# A minibinder against an Echinicola Crp/Fnr regulator

The target is a Crp/Fnr family transcriptional regulator from Echinicola.

Target sequence: MERFLTAEELKKEFDSYYQLDLSVYEQLVPYLPLRSYPKSTELKGPGEIEHCARYVFKGAIAMLYPTENGRDFRVRIFKKGMVATHLESFTQQIPSPYIIKTLEYSVVLELSTIAEKYMLDNIDSVTNLSTAINRTIAQDYEAWHNIFTLPLEAGLLKLAIDFPYENGKLSIKDKSHLFKCSVSKMRRTLQKLKLIG

Starting binder, 76 residues: MTLKEVEPAVVPFIVQHGDEVADNNDGTDAEILAALQKAFLEKLKEEGNTVDMTPEVVRLLQDYLEELLRQYRERR

The two are predicted to dock like this:
């Protein structure tokens, strides 16, 4: 059985991006099913084209970079209020190496590429909301990326300050991959900064 | 229902039910497409709507359901 937010719930959730009339959201409801996924559900496999953007209403989702030995590294964390997708693959419909997987029980509002194309082509004002959401995604990605360009100590401190939730979802191995340093160096630096016990 | 009415109905059907129908029907692409179209038309009939199956409507349905099946197969 499909679940949905009401138009009023959609408007409440998205008005911070760009205000649209309730009547627009009434048209959007049937295109945006609310779906639940258990912990550790693979939503997108490696090498697949991203066909879906998922707004996280509850829970958490990770983007992972696969390795040849099967140990995947978390490279992005999507928490409540974020859009879980590989945006380049979703928008350009090209293959993506990344895995999208739930970290815990999650509830998402799903937007398929089929629904997105229809909505953008046929429902007035949706482009304005889409543009505002995409701007926020780009800003968040830039802020995230910039952390890993900093010197290691500064980057780890800024990660802990600006992204504390995400920081708690990254292992030492994940951080070593993101900052491109050894696990040994990462552990010593985290201990020096008193960011692990 | 005319072409302009069918398009806004088939997209919600695809996003809400498409994978479920495909999961429940093994077979060739043609057999799964037929099952998808049948499920869509039955859903409309339950809502009190009948579809005027003009060549344009048939083509529209085929195009949308083929794209759904293409995406479904890629995830398999």
């Amino acid at each position: 059985m499909e679940r949905f937010l009401t138009a009023e719930e959609l408007k409440k959730e998205f008005d911070s991006y760009y205000q649209l009339d309730l009547s627009v959201y009434e048209q959007l409801v049937p295109y945006l099913p609310l779906r639940s996924y258990p912990k550790s559900t693979e939503l997108k496999g490696p090498g697949e084209i991203e066909h879906c953007a998922r707004y996280v209403f509850k829970g958490a989702i990770a983007m992972l970079y696969p390795t040849e030995n099967g140990r995947d590294f978390r490279v992005r964390i999507f928490k409540k209020g974020m859009v879980a997708t590989h945006l380049e693959s979703f928008t350009q419909q090209i293959p993506s190496p990344y895995i999208i997987k739930t970290l815990e029980y999650s509830v998402v509002l799903e937007l398929s590429t089929i629904a997105e194309k229809y909505m953008l082509d046929n429902i007035d004002s949706v482009t304005n909301l889409s543009t505002a959401i995409n701007r926020t995604i780009a800003q968040d990605y830039e802020a995230w990326h910039n952390i890993f360009t900093l010197p290691l100590e500064a980057g780890l401190l800024k990660l802990a300050i600006d992204f504390p939730y995400e920081n708690g979802k990254l292992s030492i191995k994940d951080k070593s991959h993101l900052f491109k340093c050894s696990v040994s160096k990462m552990r010593r630096t985290l201990q020096k900064l008193k960011l692990i016990g | 229902m005319t072409l302009k009415e069918v398009e806004p109905a088939v997209v919600p059907f695809i996003v809400q039910h498409g994978d479920e129908v495909a999961d429940n029907n093994d077979g060739t692409d043609a057999e799964i497409l037929a099952a998808l179209q049948k499920a869509f038309l039955e859903k409309l009939k339950e809502e009190g709507n009948t579809v005027d199956m003009t060549p344009e409507v048939v083509r529209l349905l085929q195009d949308y359901l083929e794209e759904l099946l293409r995406q479904y197969r890629e995830r398999r």

The site spans target helices (Pro30, Tyr31, Thr113, Ile114, Ala115, Tyr118, Asn122), strands (Arg35, Ser112) and loops (including Glu2, Phe4, Pro33, Glu48, Ile49, His51). The binder meets it with helices 1 and 3. All structures and binding effects here come from computation, not measurement. Each trial alters the running best, initially the starting binder, and substitutions always refer to the binder.

## Helices 1 and 3 along the site

Q: What does Pro8Ala/Glu20Arg, in helix 1, do?

A: It is predicted to strengthen binding and becomes the running best. Ala8 keeps proline's backbone hydrogen bond to target Tyr31. Glu20 has no steady partner, whereas Arg20 forms a salt bridge with target Glu2. The charge pairing may help, as may alanine's greater ease in a helix, but the trial does not separate them.

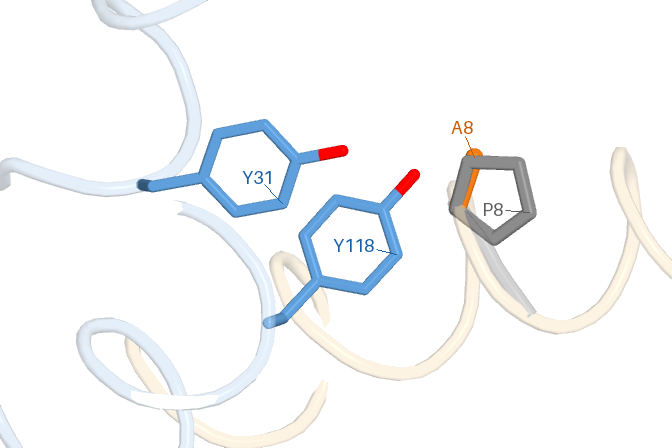
Pro8Ala near target Tyr31 and Tyr118, with the old side chain gray, the new one orange and target residues blue. Each close-up shows one of several predicted models, with close polar atoms joined by dashes; the discussion ignores those that don't recur across predictions.

Q: How does Glu67Lys/Arg75Gln, in helix 3, fare?

A: Predicted binding is much weaker. Lys67 rests against target Ile114 as glutamate does, and position 75 still only grazes the region around target Glu48 and His51. However, binder Glu74 loses its hydrogen bond to the target Ile49 backbone, suggesting that one or both substitutions disturb this end of the helix.

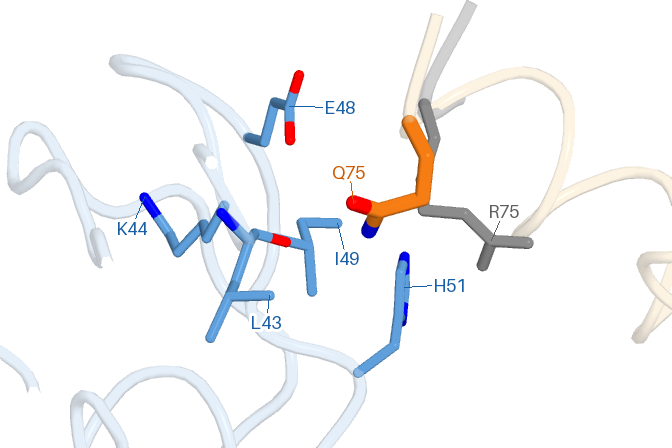
Arg75Gln near target Leu43, Glu48, Ile49 and His51.

Q: What follows from Glu7Ile in helix 1?

A: It is expected to reduce affinity sharply. Both side chains lie against target Tyr118, so isoleucine gains no new partner while giving up a charge. Further along the helix, binder Gln16 loses its backbone hydrogen bond to target Arg35, which may reflect a shift in how the helix sits.

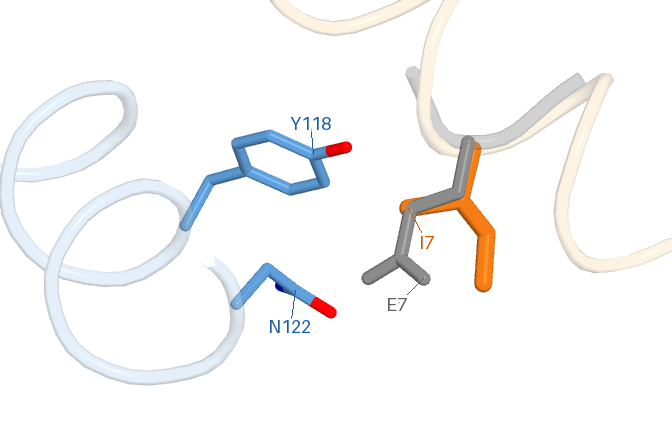
Glu7Ile beside target Tyr118 and Asn122.

Q: What about Lys45Ala/Glu74Asp, in helices 2 and 3?

A: The pair is predicted to be helpful and is carried forward. Position 45 has no steady target contact before or after. Asp74 gives up glutamate's packing against target Ile49 but keeps the hydrogen bonds to that residue's backbone and to target His51. A shorter acid may hold these bonds with less loss of flexibility, though Ala45 could also contribute.

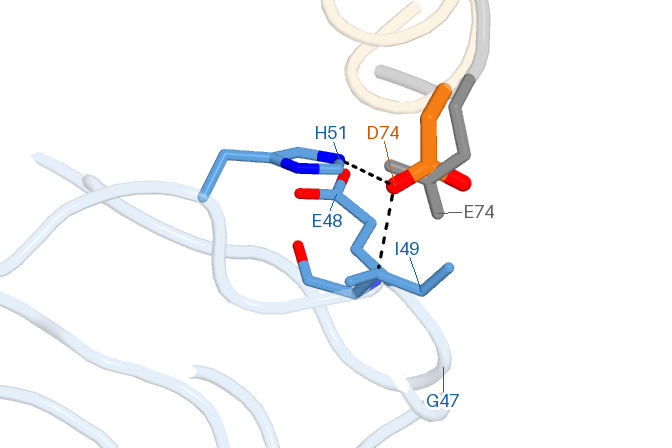
Glu74Asp with target Gly47, Glu48, Ile49 and His51.

Q: How does Glu46Ala/Leu68His, in the same two helices, compare?

A: It is predicted to be harmless, but brings no gain and is not kept. Position 46 has no steady partner, and His68, like leucine, only brushes target Ile114. Binder Ile14 loses its packing against that residue without an evident net cost.

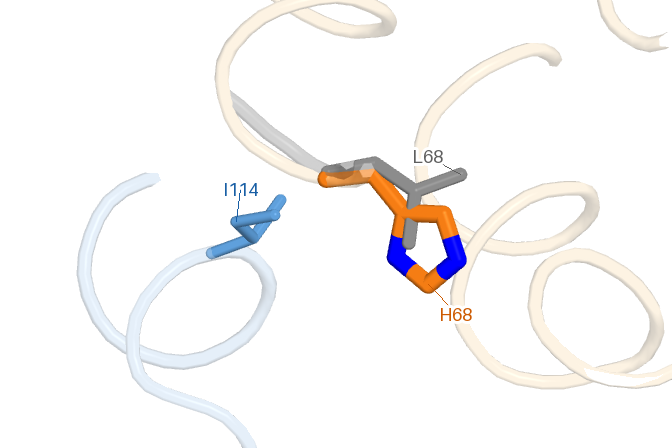
Leu68His near target Ile114.

## The polar rim and outer surface

Q: What is the effect of Gln16Arg/Arg75His, in helices 1 and 3?

A: It is predicted to impair binding severely. Arg16 stays against target Glu2 and Phe4 and adds a salt bridge to Glu2, while His75 turns a glancing contact with target Glu48 into a hydrogen bond. But glutamine's hydrogen bond to the target Pro30 backbone is gone. That loss may outweigh both gains, although either substitution could be responsible.

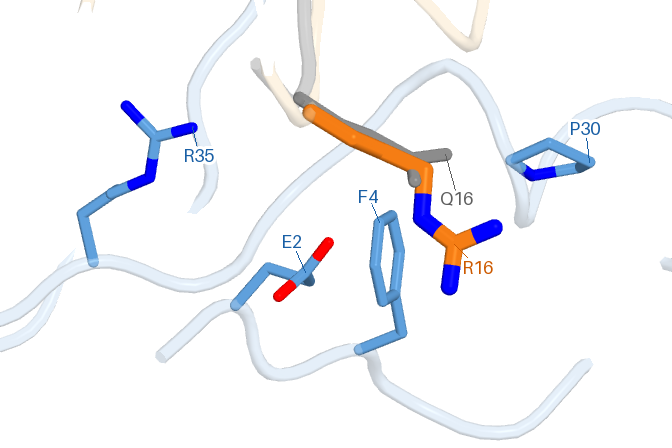
Gln16Arg among target Glu2, Phe4, Pro30 and Arg35.

Q: What happens with Lys4Ser/Val6Ile, early in helix 1?

A: Predicted binding is weaker. Serine loses lysine's faint contact with target Asn122, and position 6 has no steady partner as valine or isoleucine. These small differences do not readily explain the result.

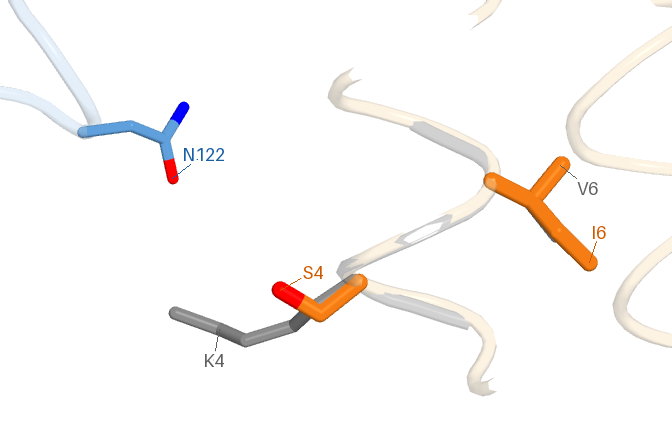
Lys4Ser/Val6Ile with target Asn122.

Q: Where does Gln16His/Glu67Val, in helices 1 and 3, leave the design?

A: Predicted binding is about the same, so the running best stands. His16 keeps glutamine's packing against target Glu2 and Phe4 and its bond to the Pro30 backbone, adding contact with Pro33 and a backbone hydrogen bond to Arg35. Val67 still meets target Ile114. Binder His17 and Lys43 also gain bonds to target Glu2, so extra contacts need not mean higher predicted affinity.

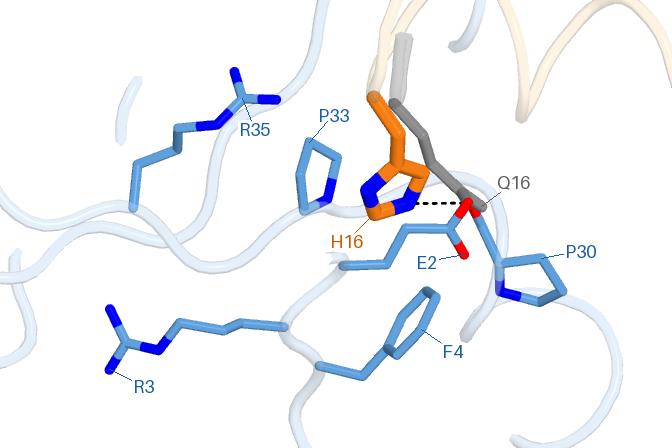
Gln16His among target Glu2, Phe4, Pro30, Pro33 and Arg35.

Q: What does His17Glu, in helix 1, do?

A: It is predicted to be harmful. His17 lightly touches target Glu2, whereas Glu17 has no steady contact. Repulsion between the two acids is a plausible cause.

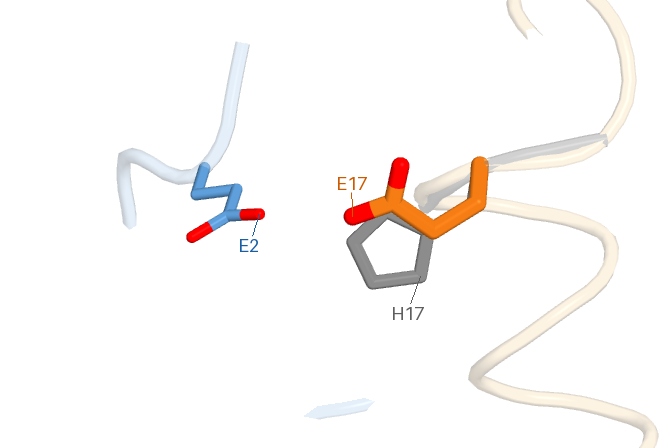
His17Glu near target Glu2.

Q: How does Glu47Gln, in helix 2, fare?

A: Expected affinity is essentially unchanged, and the substitution is not kept. Neither side chain steadily contacts the target, so this charge seems to matter little.

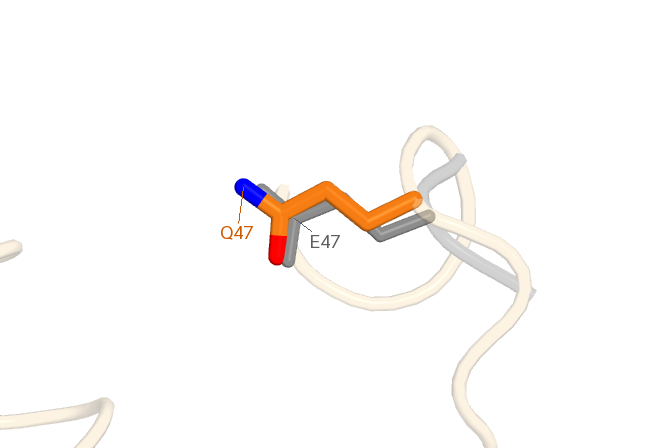
Glu47Gln, with no target residue close enough to draw.

## Helix 1 against target Pro30, Tyr31 and Tyr118

Q: What comes of Ala8Arg/Gln16Asn?

A: The pair is predicted to weaken binding. Arg8 keeps the backbone hydrogen bond to target Tyr31 and adds packing against Tyr118. Asn16 retains glutamine's contacts with target Glu2, Phe4 and Pro30. The contacts leave the decline unexplained, though the shorter amide might bond with poorer geometry, or arginine might crowd the interface.

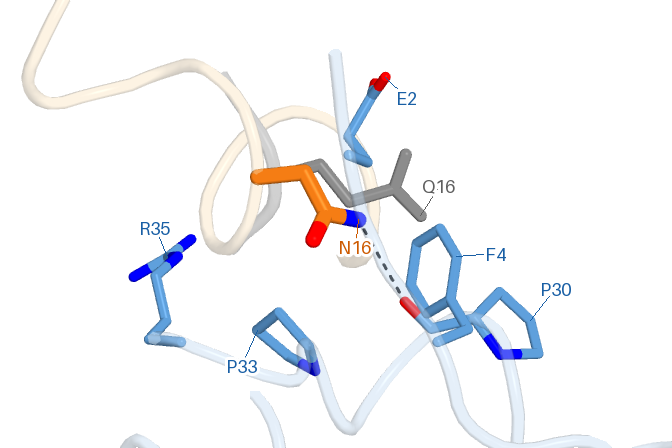
Gln16Asn among target Glu2, Phe4, Pro30, Pro33 and Arg35.

Q: What is the effect of Val15Tyr?

A: Predicted binding is far weaker. Val15 nestles against target Tyr31 and Pro33, with its backbone hydrogen-bonded to target Arg35. The tyrosine variant cannot be placed reliably on the target, so its contacts are unknown. The ring is probably too large for the space valine fills.

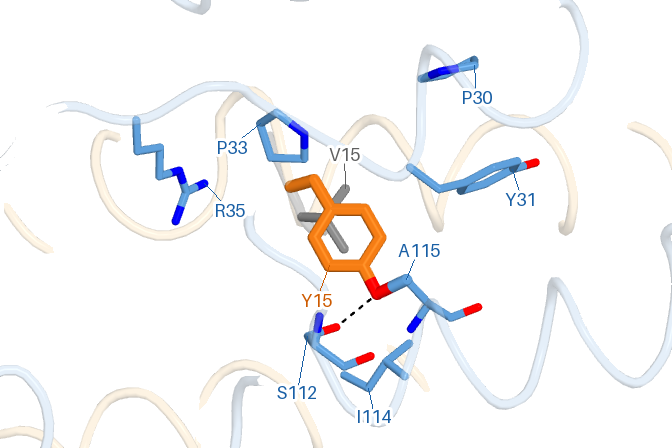
Val15Tyr with target Tyr31, Pro33, Arg35, Ile114 and Ala115.

Q: How does Pro12Tyr/Ile14Leu compare?

A: It is predicted to be roughly neutral and is not carried forward. Pro12 touches target Pro30 and Tyr31, but Tyr12 keeps only Pro30. Leu14 loses isoleucine's contact with target Ile114, and binder Val11 loses target Ala115. Gains elsewhere may compensate: binder Lys4 hydrogen-bonds to target Asn122, while binder Ala8 and Leu68 settle against target Tyr118 and Ile114, respectively.

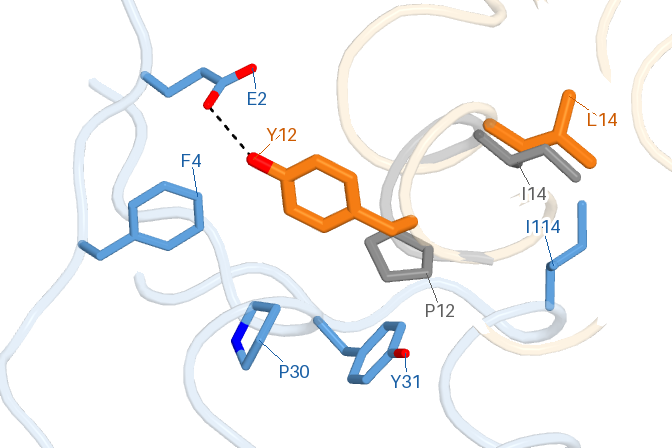
Pro12Tyr/Ile14Leu with target Pro30, Tyr31 and Ile114.

Q: What about Val15Ile/Leu68Met, in helices 1 and 3?

A: It is expected to reduce affinity. Ile15 keeps valine's contacts and also reaches target Ala115, while Met68, like leucine, only skims target Ile114. Meanwhile, binder Val11 and Ile14 lose their packing against target Ala115 and Ile114, respectively. Extra bulk at position 15 may displace its neighbours, but the same losses are tolerated in the previous trial, and Met68 may share responsibility.

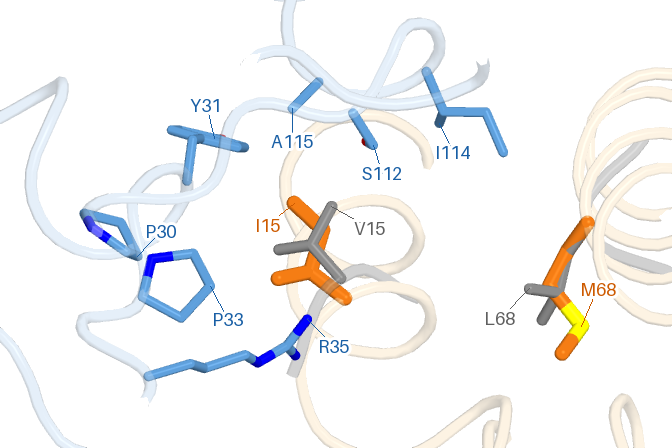
Val15Ile/Leu68Met with target Tyr31, Pro33, Arg35, Ile114 and Ala115.

Q: What does Pro12Ala do?

A: It is predicted to improve binding and becomes the running best. Ala12 keeps proline's packing against target Tyr31 and gives up target Pro30, so added contact is not the explanation. Alanine restores a backbone amide hydrogen and may let the helix sit more regularly. Tyrosine restores it too, yet brings no gain alongside Leu14, so small size or contact with Tyr31 may also matter.

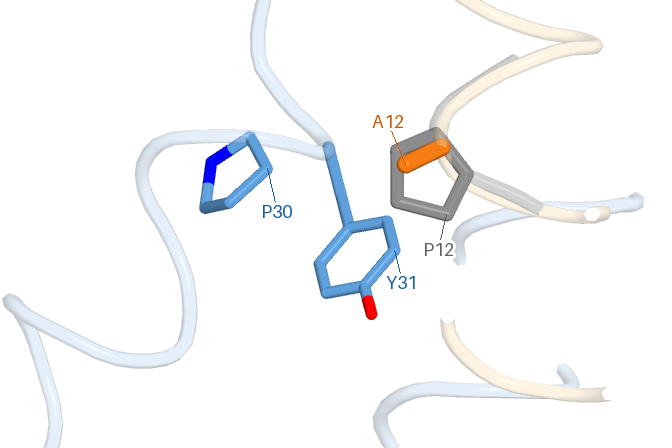
Pro12Ala beside target Pro30 and Tyr31.

Q: What happens with Val11Glu/Arg75Pro, in helices 1 and 3?

A: The pair is predicted to be very harmful, and no reliable bound arrangement emerges. Val11 lies against target Tyr31, Ala115 and Tyr118, a largely nonpolar patch where a charge would probably be costly. Arg75 only grazes target Glu48 and His51, but proline could distort the helix beside binder Asp74. Either substitution might account for the result.

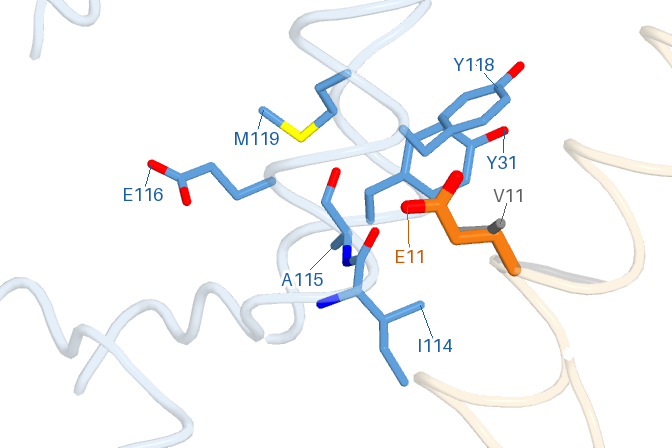
Val11Glu, laid onto the earlier design's pose, with target Tyr31, Ile114, Ala115 and Tyr118.

## The whole interface

The overall best design carries Pro8Ala/Pro12Ala/Glu20Arg/Lys45Ala/Glu74Asp. Its predicted binding is far stronger than the starting binder's, and its interface is modelled with confidence.

Final sequence: MTLKEVEAAVVAFIVQHGDRVADNNDGTDAEILAALQKAFLEKLAEEGNTVDMTPEVVRLLQDYLEELLRQYRDRR

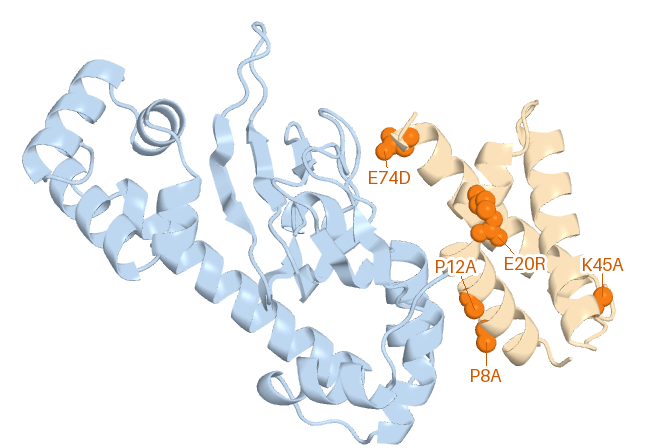
The final complex, with the target pale blue, the binder pale orange and side chains that differ from the start as orange spheres.

On binder helix 1, the predictions favor compact nonpolar side chains around target Tyr31: alanine at positions 8 and 12, and valine at 11 and 15. Binder Glu7 is preferred to isoleucine beside target Tyr118. Position 16 appears to suit glutamine, or perhaps histidine, which lie against target Glu2 and Phe4 while bonding to the Pro30 backbone. Binder Arg20 belongs to a favorable pair, though its salt bridge is not among the final design's steady contacts.

On helix 3, the predictions favor a design with Asp74 bonding to target Ile49 and His51, and Gln71 bonding to target Thr113. Binder Tyr64, Glu67 and Gln71 join Ile14 in covering target Ile114, though positions 64 and 71 are never varied.

The predictions argue against a bulky ring at binder position 15 and an acid at 17. Less certainly, because they come in pairs, they also disfavor a charge at 11, arginine at 16, lysine at 67 and replacements for Arg75. Overall, they favor close fit and well-placed hydrogen bonds over simply adding contacts.